# Substitutions in a nanobody against exodeoxyribonuclease VIII

The target is exodeoxyribonuclease VIII from Salmonella enterica.

Target sequence: MDTEKTKSLDTGTAFHCRVLEPEEFSKRFIIAPEFNRRTSAGKEEEKTFLEECARTGITVLTAEEGRKIEFMYQSVMALTECIAGEVDQ

Starting nanobody, numbered sequentially along its chain: QVQLQESGGGLVQAGGSLRLSCAASERLSSINYMGWYRQAPGKEREFVATIIDNGMTFYADSVKGRFTISRDNAKNTVYLQMNSLKPEDTAVYYCAASVVSPDRSPQYWGQGTQVTVSS

Nothing here is measured: structures and outcomes alike are computed predictions.

## Step 1

Were the binder to change phenylalanine 58 to valine, how would it fare against the starting design, our reference?

Result: Likely on par. In CDR2, Phe58 rests against the target's helical Phe49 and Glu52. Val58 keeps these and adds Thr48, so the ring seems dispensable.

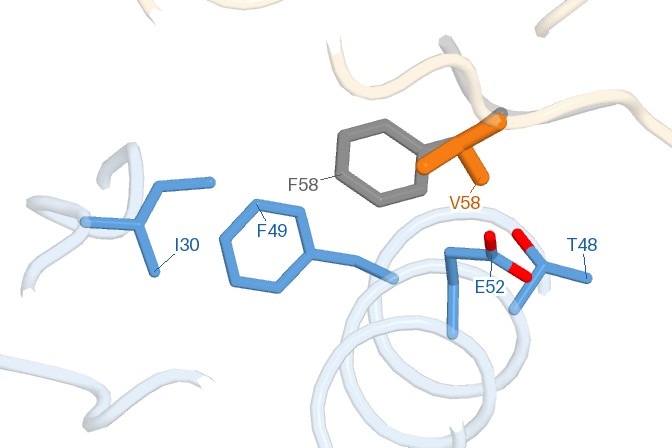
Phenylalanine 58 (gray) to valine (orange), with target Thr48, Phe49 and Glu52 in blue. These views use one predicted model apiece and draw its polar contacts as dashes; only those that persist from model to model count as bonds in the text.

## Step 2

Should changing serine 105 to aspartate weaken binding?

Result: No, predicted binding is about the same. CDR3's Ser105 hydrogen-bonds to target Arg67, whereas Asp105 only grazes target Glu34. Binder Val100 also leaves Arg67, and binder Pro102 leaves Phe71 and Gln74. The contacts don't explain why these losses are tolerated.

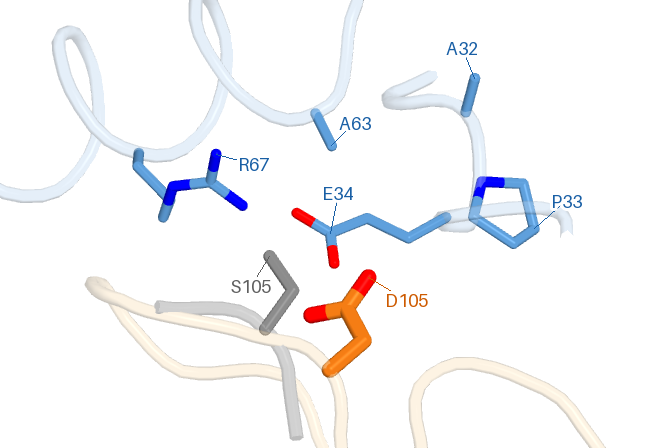
Serine 105 to aspartate, near target Glu34 and Arg67.

## Step 3

Is phenylalanine 58 to alanine a neutral change?

Result: Yes, it is predicted to be neutral. Ala58 gives up the ring's packing with target Phe49 and Glu52 and merely brushes Thr48 and Glu52, again suggesting that bulk matters little here.

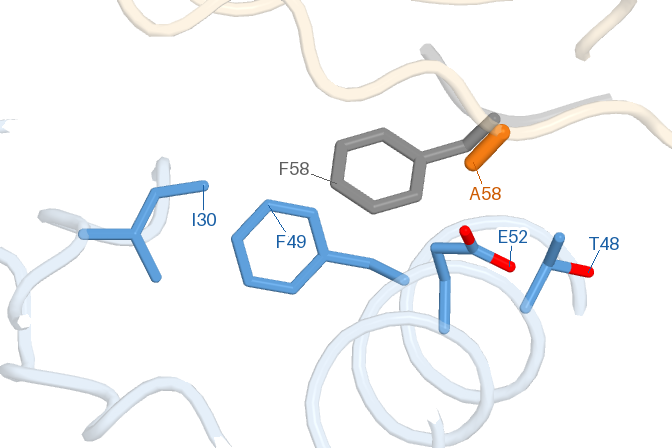
Phenylalanine 58 to alanine, beside target Thr48, Phe49 and Glu52.

## Step 4

Would asparagine 32 to isoleucine count as affinity maturation?

Result: No, predicted affinity stays flat. In CDR1, Asn32 hardly reaches Ile31 on a target strand. Ile32 settles against it, a reasonable hydrophobic pairing that brings no evident benefit.

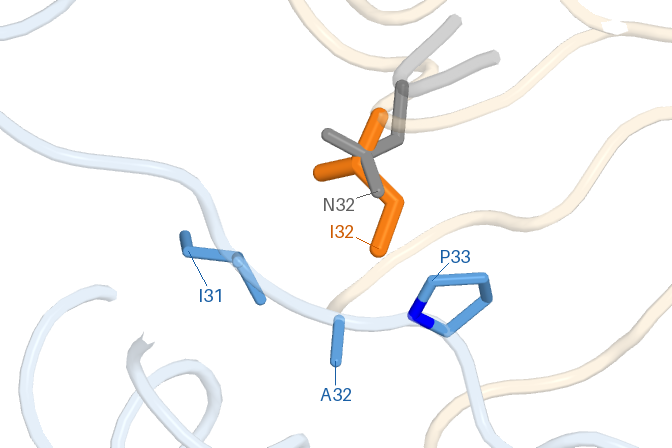
Asparagine 32 to isoleucine, with target Ile31, Ala32 and Pro33.

## Step 5

Are valine 100 to tryptophan and aspartate 103 to serine tolerated together?

Result: Yes, with computed affinity essentially unchanged. Binder position 100 trades target Arg67 for Ile31, and position 103 shifts its faint contact from Arg67 to Glu34. Binder Pro102 loses Phe71 and Gln74, so gains and losses may cancel.

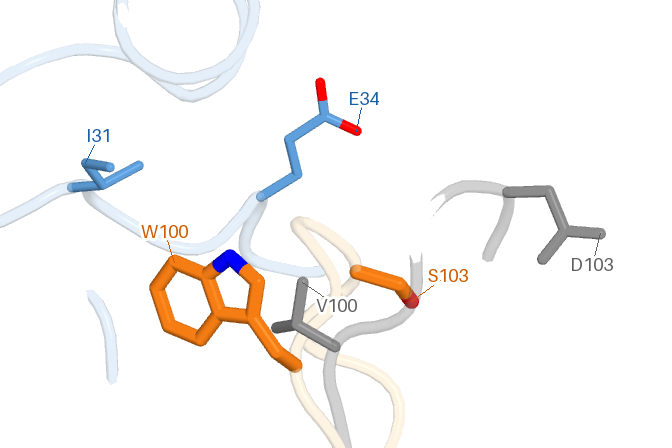
Valine 100 to tryptophan and aspartate 103 to serine near target Ile31 and Glu34, with the old binder laid onto the new pose.

## Step 6

With arginine 104 changed to glutamate, how would the binder fare?

Result: Likely level with the reference, still the starting design. Either side chain only skims target Arg67, which may be why reversing the charge matters little.

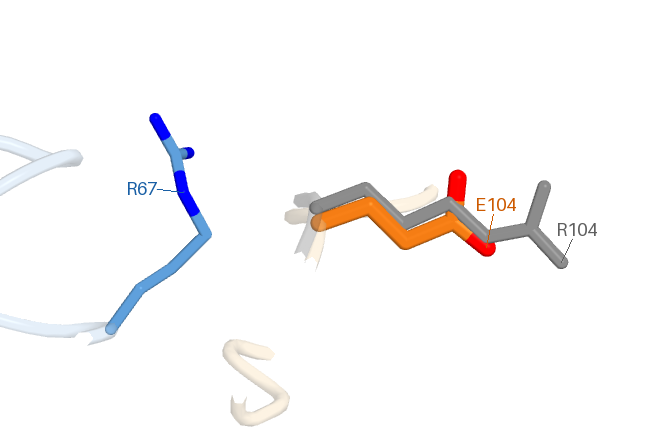
Arginine 104 to glutamate, near target Arg67.

## Step 7

Should the phenylalanine 58 to threonine variant bind worse than the reference?

Result: No, it is predicted to bind better, and it becomes the reference. Thr58 exchanges target Phe49 for Thr48 and keeps Glu52. Binder Tyr33 now lies against target Phe49 and Glu45, hydrogen-bonding to the latter. Since valine and alanine bring no gain, threonine's hydroxyl may matter beyond its small size.

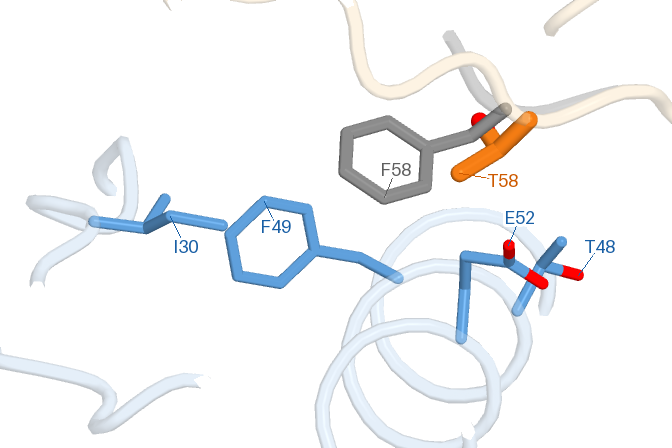
Phenylalanine 58 to threonine, beside target Thr48, Phe49 and Glu52.

## Step 8

Is asparagine 54 to aspartate, together with tyrosine 59 to leucine, neutral for binding?

Result: No, the pair is predicted to be highly detrimental. In the reference, Asn54 hydrogen-bonds to the backbone of target Ser26, and Tyr59 grazes target Thr48. The variant cannot be placed reliably, and neither substitution can be blamed alone.

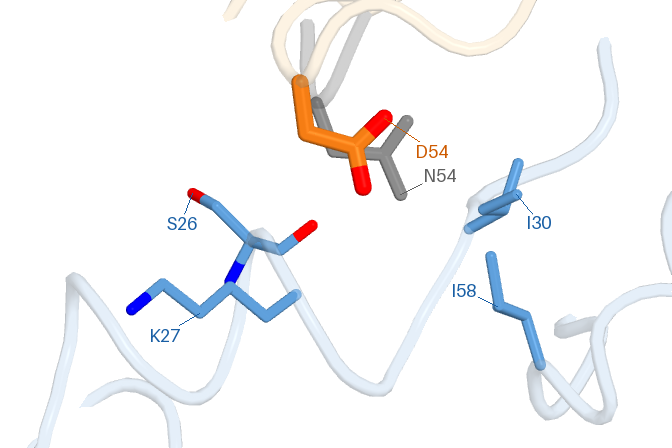
Asparagine 54 to aspartate, laid onto the earlier pose near target Ser26, Lys27 and Ile30.

## Step 9

Would valine 100 to isoleucine mature affinity?

Result: No, it erodes predicted affinity. Val100 now nestles against target Ile31, Gly66 and Arg67, but Ile100 loses Gly66. Binder Tyr33 also loses its packing with Glu45, and binder Asn54 its bond to Ser26. Size alone is an unlikely cause, since tryptophan is tolerated in the step 5 pair.

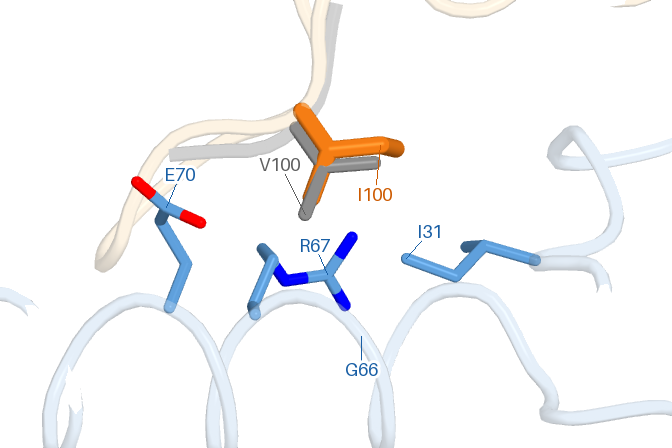
Valine 100 to isoleucine, among target Ile31, Gly66 and Arg67.

## Step 10

Is arginine 104 to isoleucine tolerated without loss of affinity?

Result: No, computed affinity falls sharply, and no dependable pose emerges. Arg104's slight contact with target Arg67 doesn't explain this. Given that glutamate is tolerated in the starting design, the loop may prefer a polar or flexible residue here.

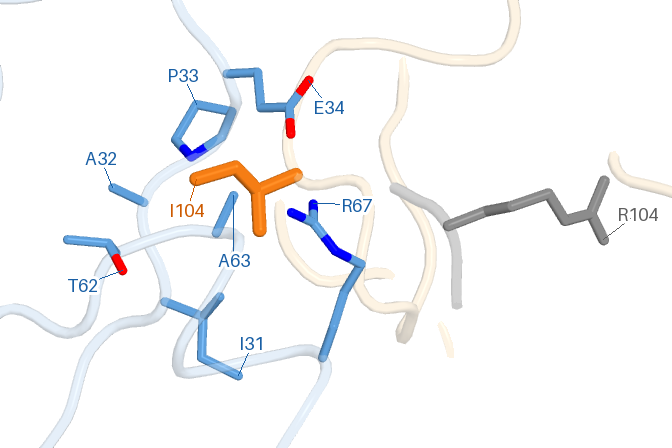
Arginine 104 to isoleucine, laid onto the earlier pose near target Glu34, Ala63 and Arg67.

## Step 11

How would a binder carrying asparagine 54 to isoleucine and methionine 56 to asparagine fare?

Result: Likely far worse than the reference, with its placement uncertain. Isoleucine's side chain cannot hydrogen-bond to target Ser26 as asparagine's can. Short, polar Asn56 seems ill suited to Met56's largely hydrophobic seat among target Ile30, Phe49, Glu52 and Cys53. Either or both could be responsible.

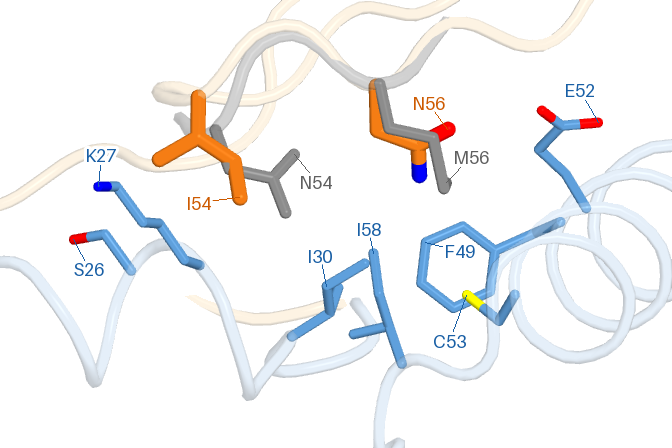
Asparagine 54 to isoleucine and methionine 56 to asparagine, laid onto the earlier pose near target Ser26, Ile30 and Phe49.

## Step 12

Should changing serine 105 to glutamate weaken binding?

Result: Yes, predicted binding is far worse. The pose shifts, and Glu105 meets target Asn36 in place of the hydrogen bond to Arg67. Binder Tyr33 loses Glu45 and Phe49, although binder Phe47 gains Ala41 and Thr58 gains Phe49. Aspartate loses the same bond harmlessly in step 2, so glutamate's length or the changed reference may matter.

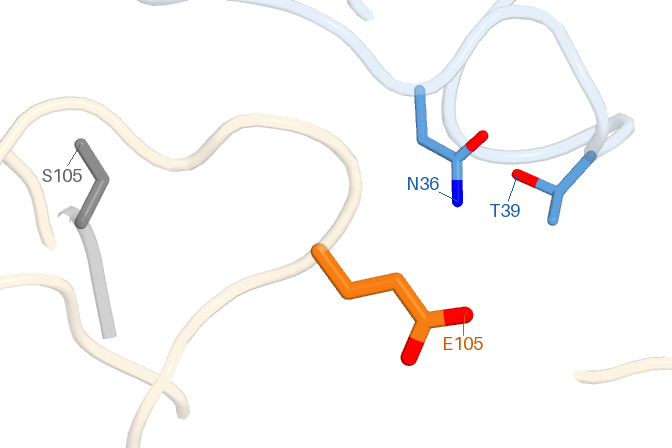
Serine 105 to glutamate near target Asn36 and Thr39, with the old binder laid onto the new pose.

## Step 13

Is threonine 57 to asparagine a neutral substitution?

Result: Yes, it is expected to be neutral. Both small polar residues scarcely reach target Glu52, which suggests a peripheral position.

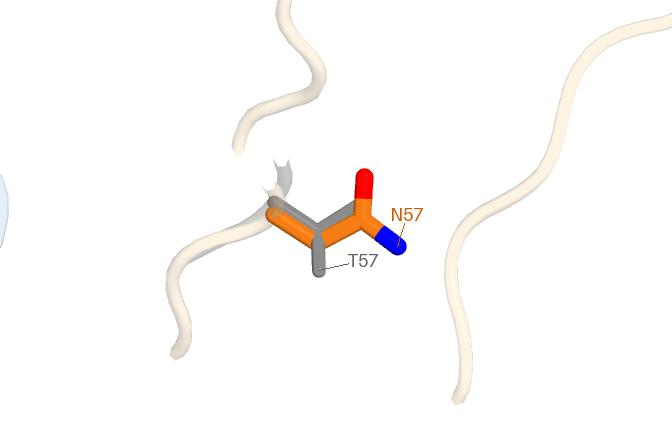
Threonine 57 to asparagine, with no target residue close enough to draw.

## Step 14

Would aspartate 53 to tryptophan be an affinity-maturing change?

Result: No, modelled affinity drops steeply. In CDR2, Asp53 hydrogen-bonds to target Ser26, while the variant finds no convincing pose. Losing that bond, crowding by the large ring, or both may be the cause.

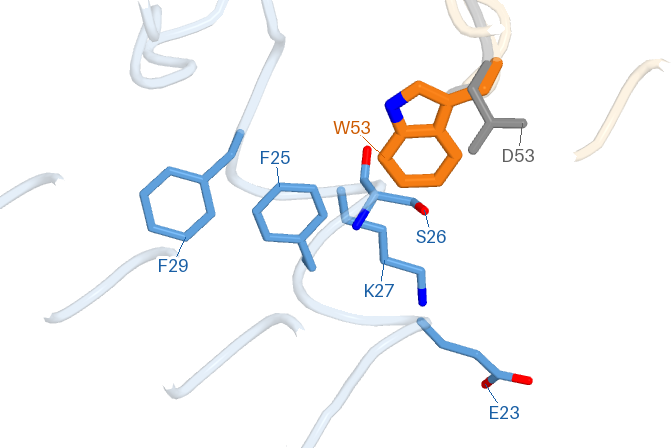
Aspartate 53 to tryptophan, laid onto the earlier pose near target Phe25, Ser26 and Lys27.

## Step 15

Are isoleucine 52 to tyrosine and glutamine 107 to arginine tolerated together?

Result: Yes, predicted affinity even improves, making this the reference. Tyr52 keeps isoleucine's contact with target Ile30 and extends to Pro33 and Phe49, good partners for an aromatic ring. Gln107 has no steady partner, whereas Arg107 forms a salt bridge with target Glu45. Neither substitution is tested alone.

Elsewhere, binder Asp61 gains a salt bridge to target Lys47, and binder Phe47 and Asn54 settle against Ala41 and Ser26, respectively. Binder Tyr33 loses Glu45 and Phe49.

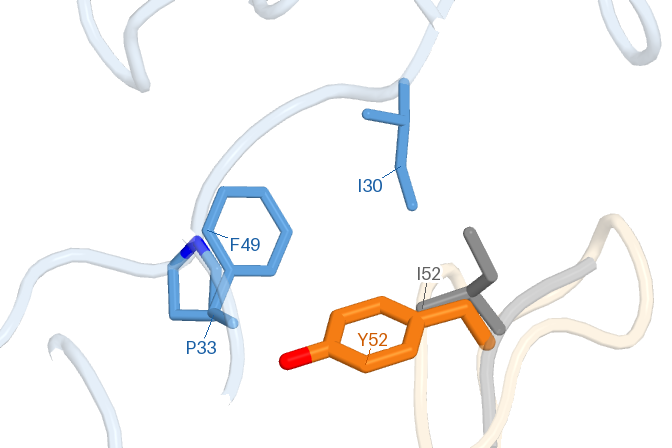
Isoleucine 52 to tyrosine, with target Ile30, Pro33 and Phe49.

## Step 16

Were the binder to change tyrosine 59 to phenylalanine, how would it compare?

Result: Likely on par with the reference. Either ring only brushes target Thr48, so the hydroxyl appears to contribute little.

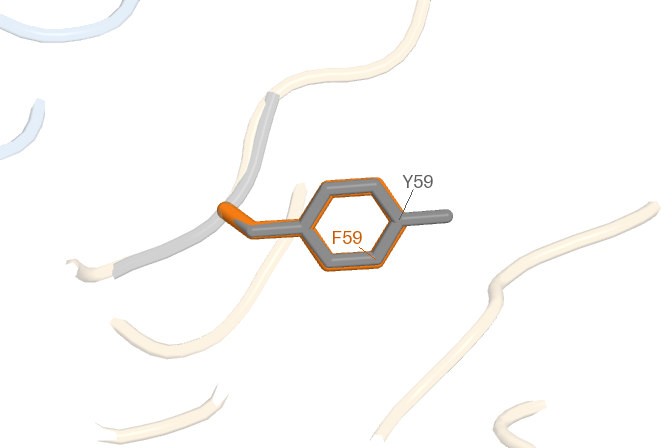
Tyrosine 59 to phenylalanine, with no target residue near enough to show.

## Step 17

Should the tyrosine 33 to serine variant bind worse than the reference?

Result: No, it is expected to bind better, and it is carried forward. Tyr33 leans on target Pro33, while Ser33 has no lasting contact. Binder Ser105 gains target Glu34, and binder Tyr52 loses Pro33. The contacts don't clearly explain the gain, though removing a ring may ease crowding now that Tyr52 is present.

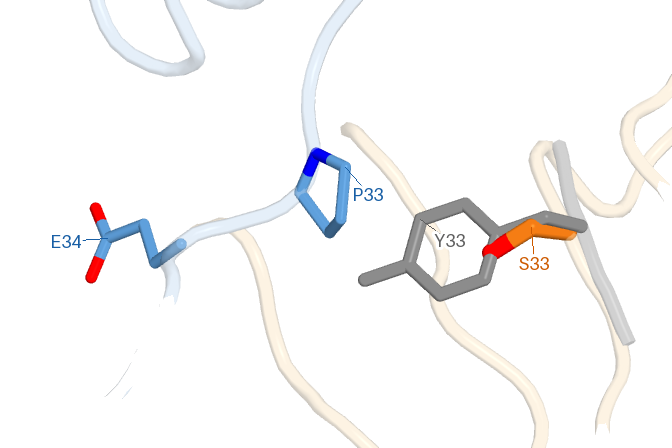
Tyrosine 33 to serine, near target Pro33 and Glu34.

## Step 18

Is tyrosine 52 to phenylalanine, with asparagine 54 to methionine, neutral for binding?

Result: Yes, the pair is predicted to be neutral, so the reference stands. Phe52 keeps target Ile30 and Phe49 and adds Pro33, while Met54 keeps target Ser26 and adds Ile30. Binder Asn32 gains a hydrogen bond to the backbone of target Ile31. Added contacts evidently need not improve a design.

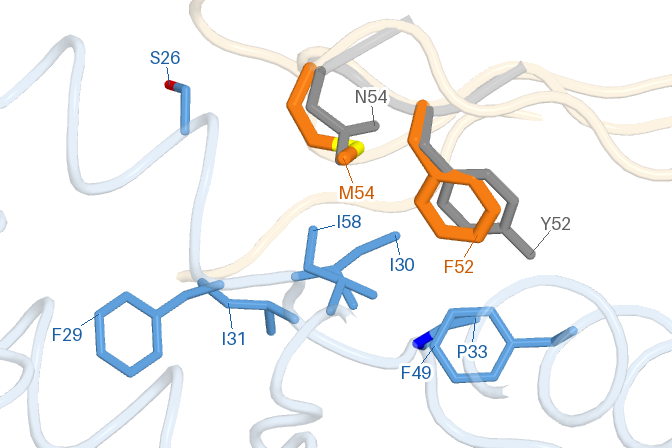
Tyrosine 52 to phenylalanine and asparagine 54 to methionine, with target Ser26, Ile30, Pro33 and Phe49.

## What the target wants

The best design comes from step 17 and is predicted to bind far better than the start. It carries tyrosine 33 to serine, isoleucine 52 to tyrosine, phenylalanine 58 to threonine and glutamine 107 to arginine.

Final sequence: QVQLQESGGGLVQAGGSLRLSCAASERLSSINSMGWYRQAPGKEREFVATIYDNGMTTYADSVKGRFTISRDNAKNTVYLQMNSLKPEDTAVYYCAASVVSPDRSPRYWGQGTQVTVSS

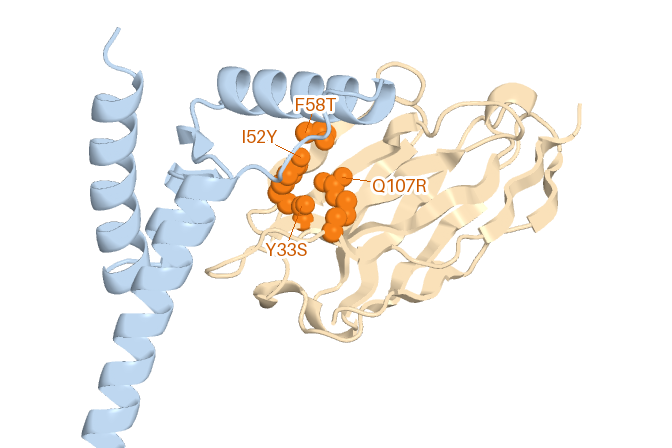
The final complex, with the target pale blue, the binder pale orange and side chains that differ from the start as orange spheres.

The predictions favor a CDR2 that covers target Ile30 and Phe49 with an aromatic residue at 52 and methionine at 56, and sets threonine at 58 against target Thr48 and Glu52. In that setting, serine does better than tyrosine at binder position 33. In CDR3, they favor compact Val100 and Pro102 along the target helix from Gly66 to Gln74, with Ser105 hydrogen-bonding to Arg67 and positively charged Arg107 facing Glu45.

The framework contributes too, though it is never varied. Binder Tyr37 and Glu44 hydrogen-bond to target Glu45 and Ser40, respectively, binder Phe47 lies along that helix, and binder Asp61 pairs with target Lys47.

The predictions disfavor tryptophan at binder position 53, isoleucine at 100 or 104, and glutamate at 105. They also disfavor Asp54 with Leu59 and Ile54 with Asn56, although position 54 accepts methionine alongside Phe52.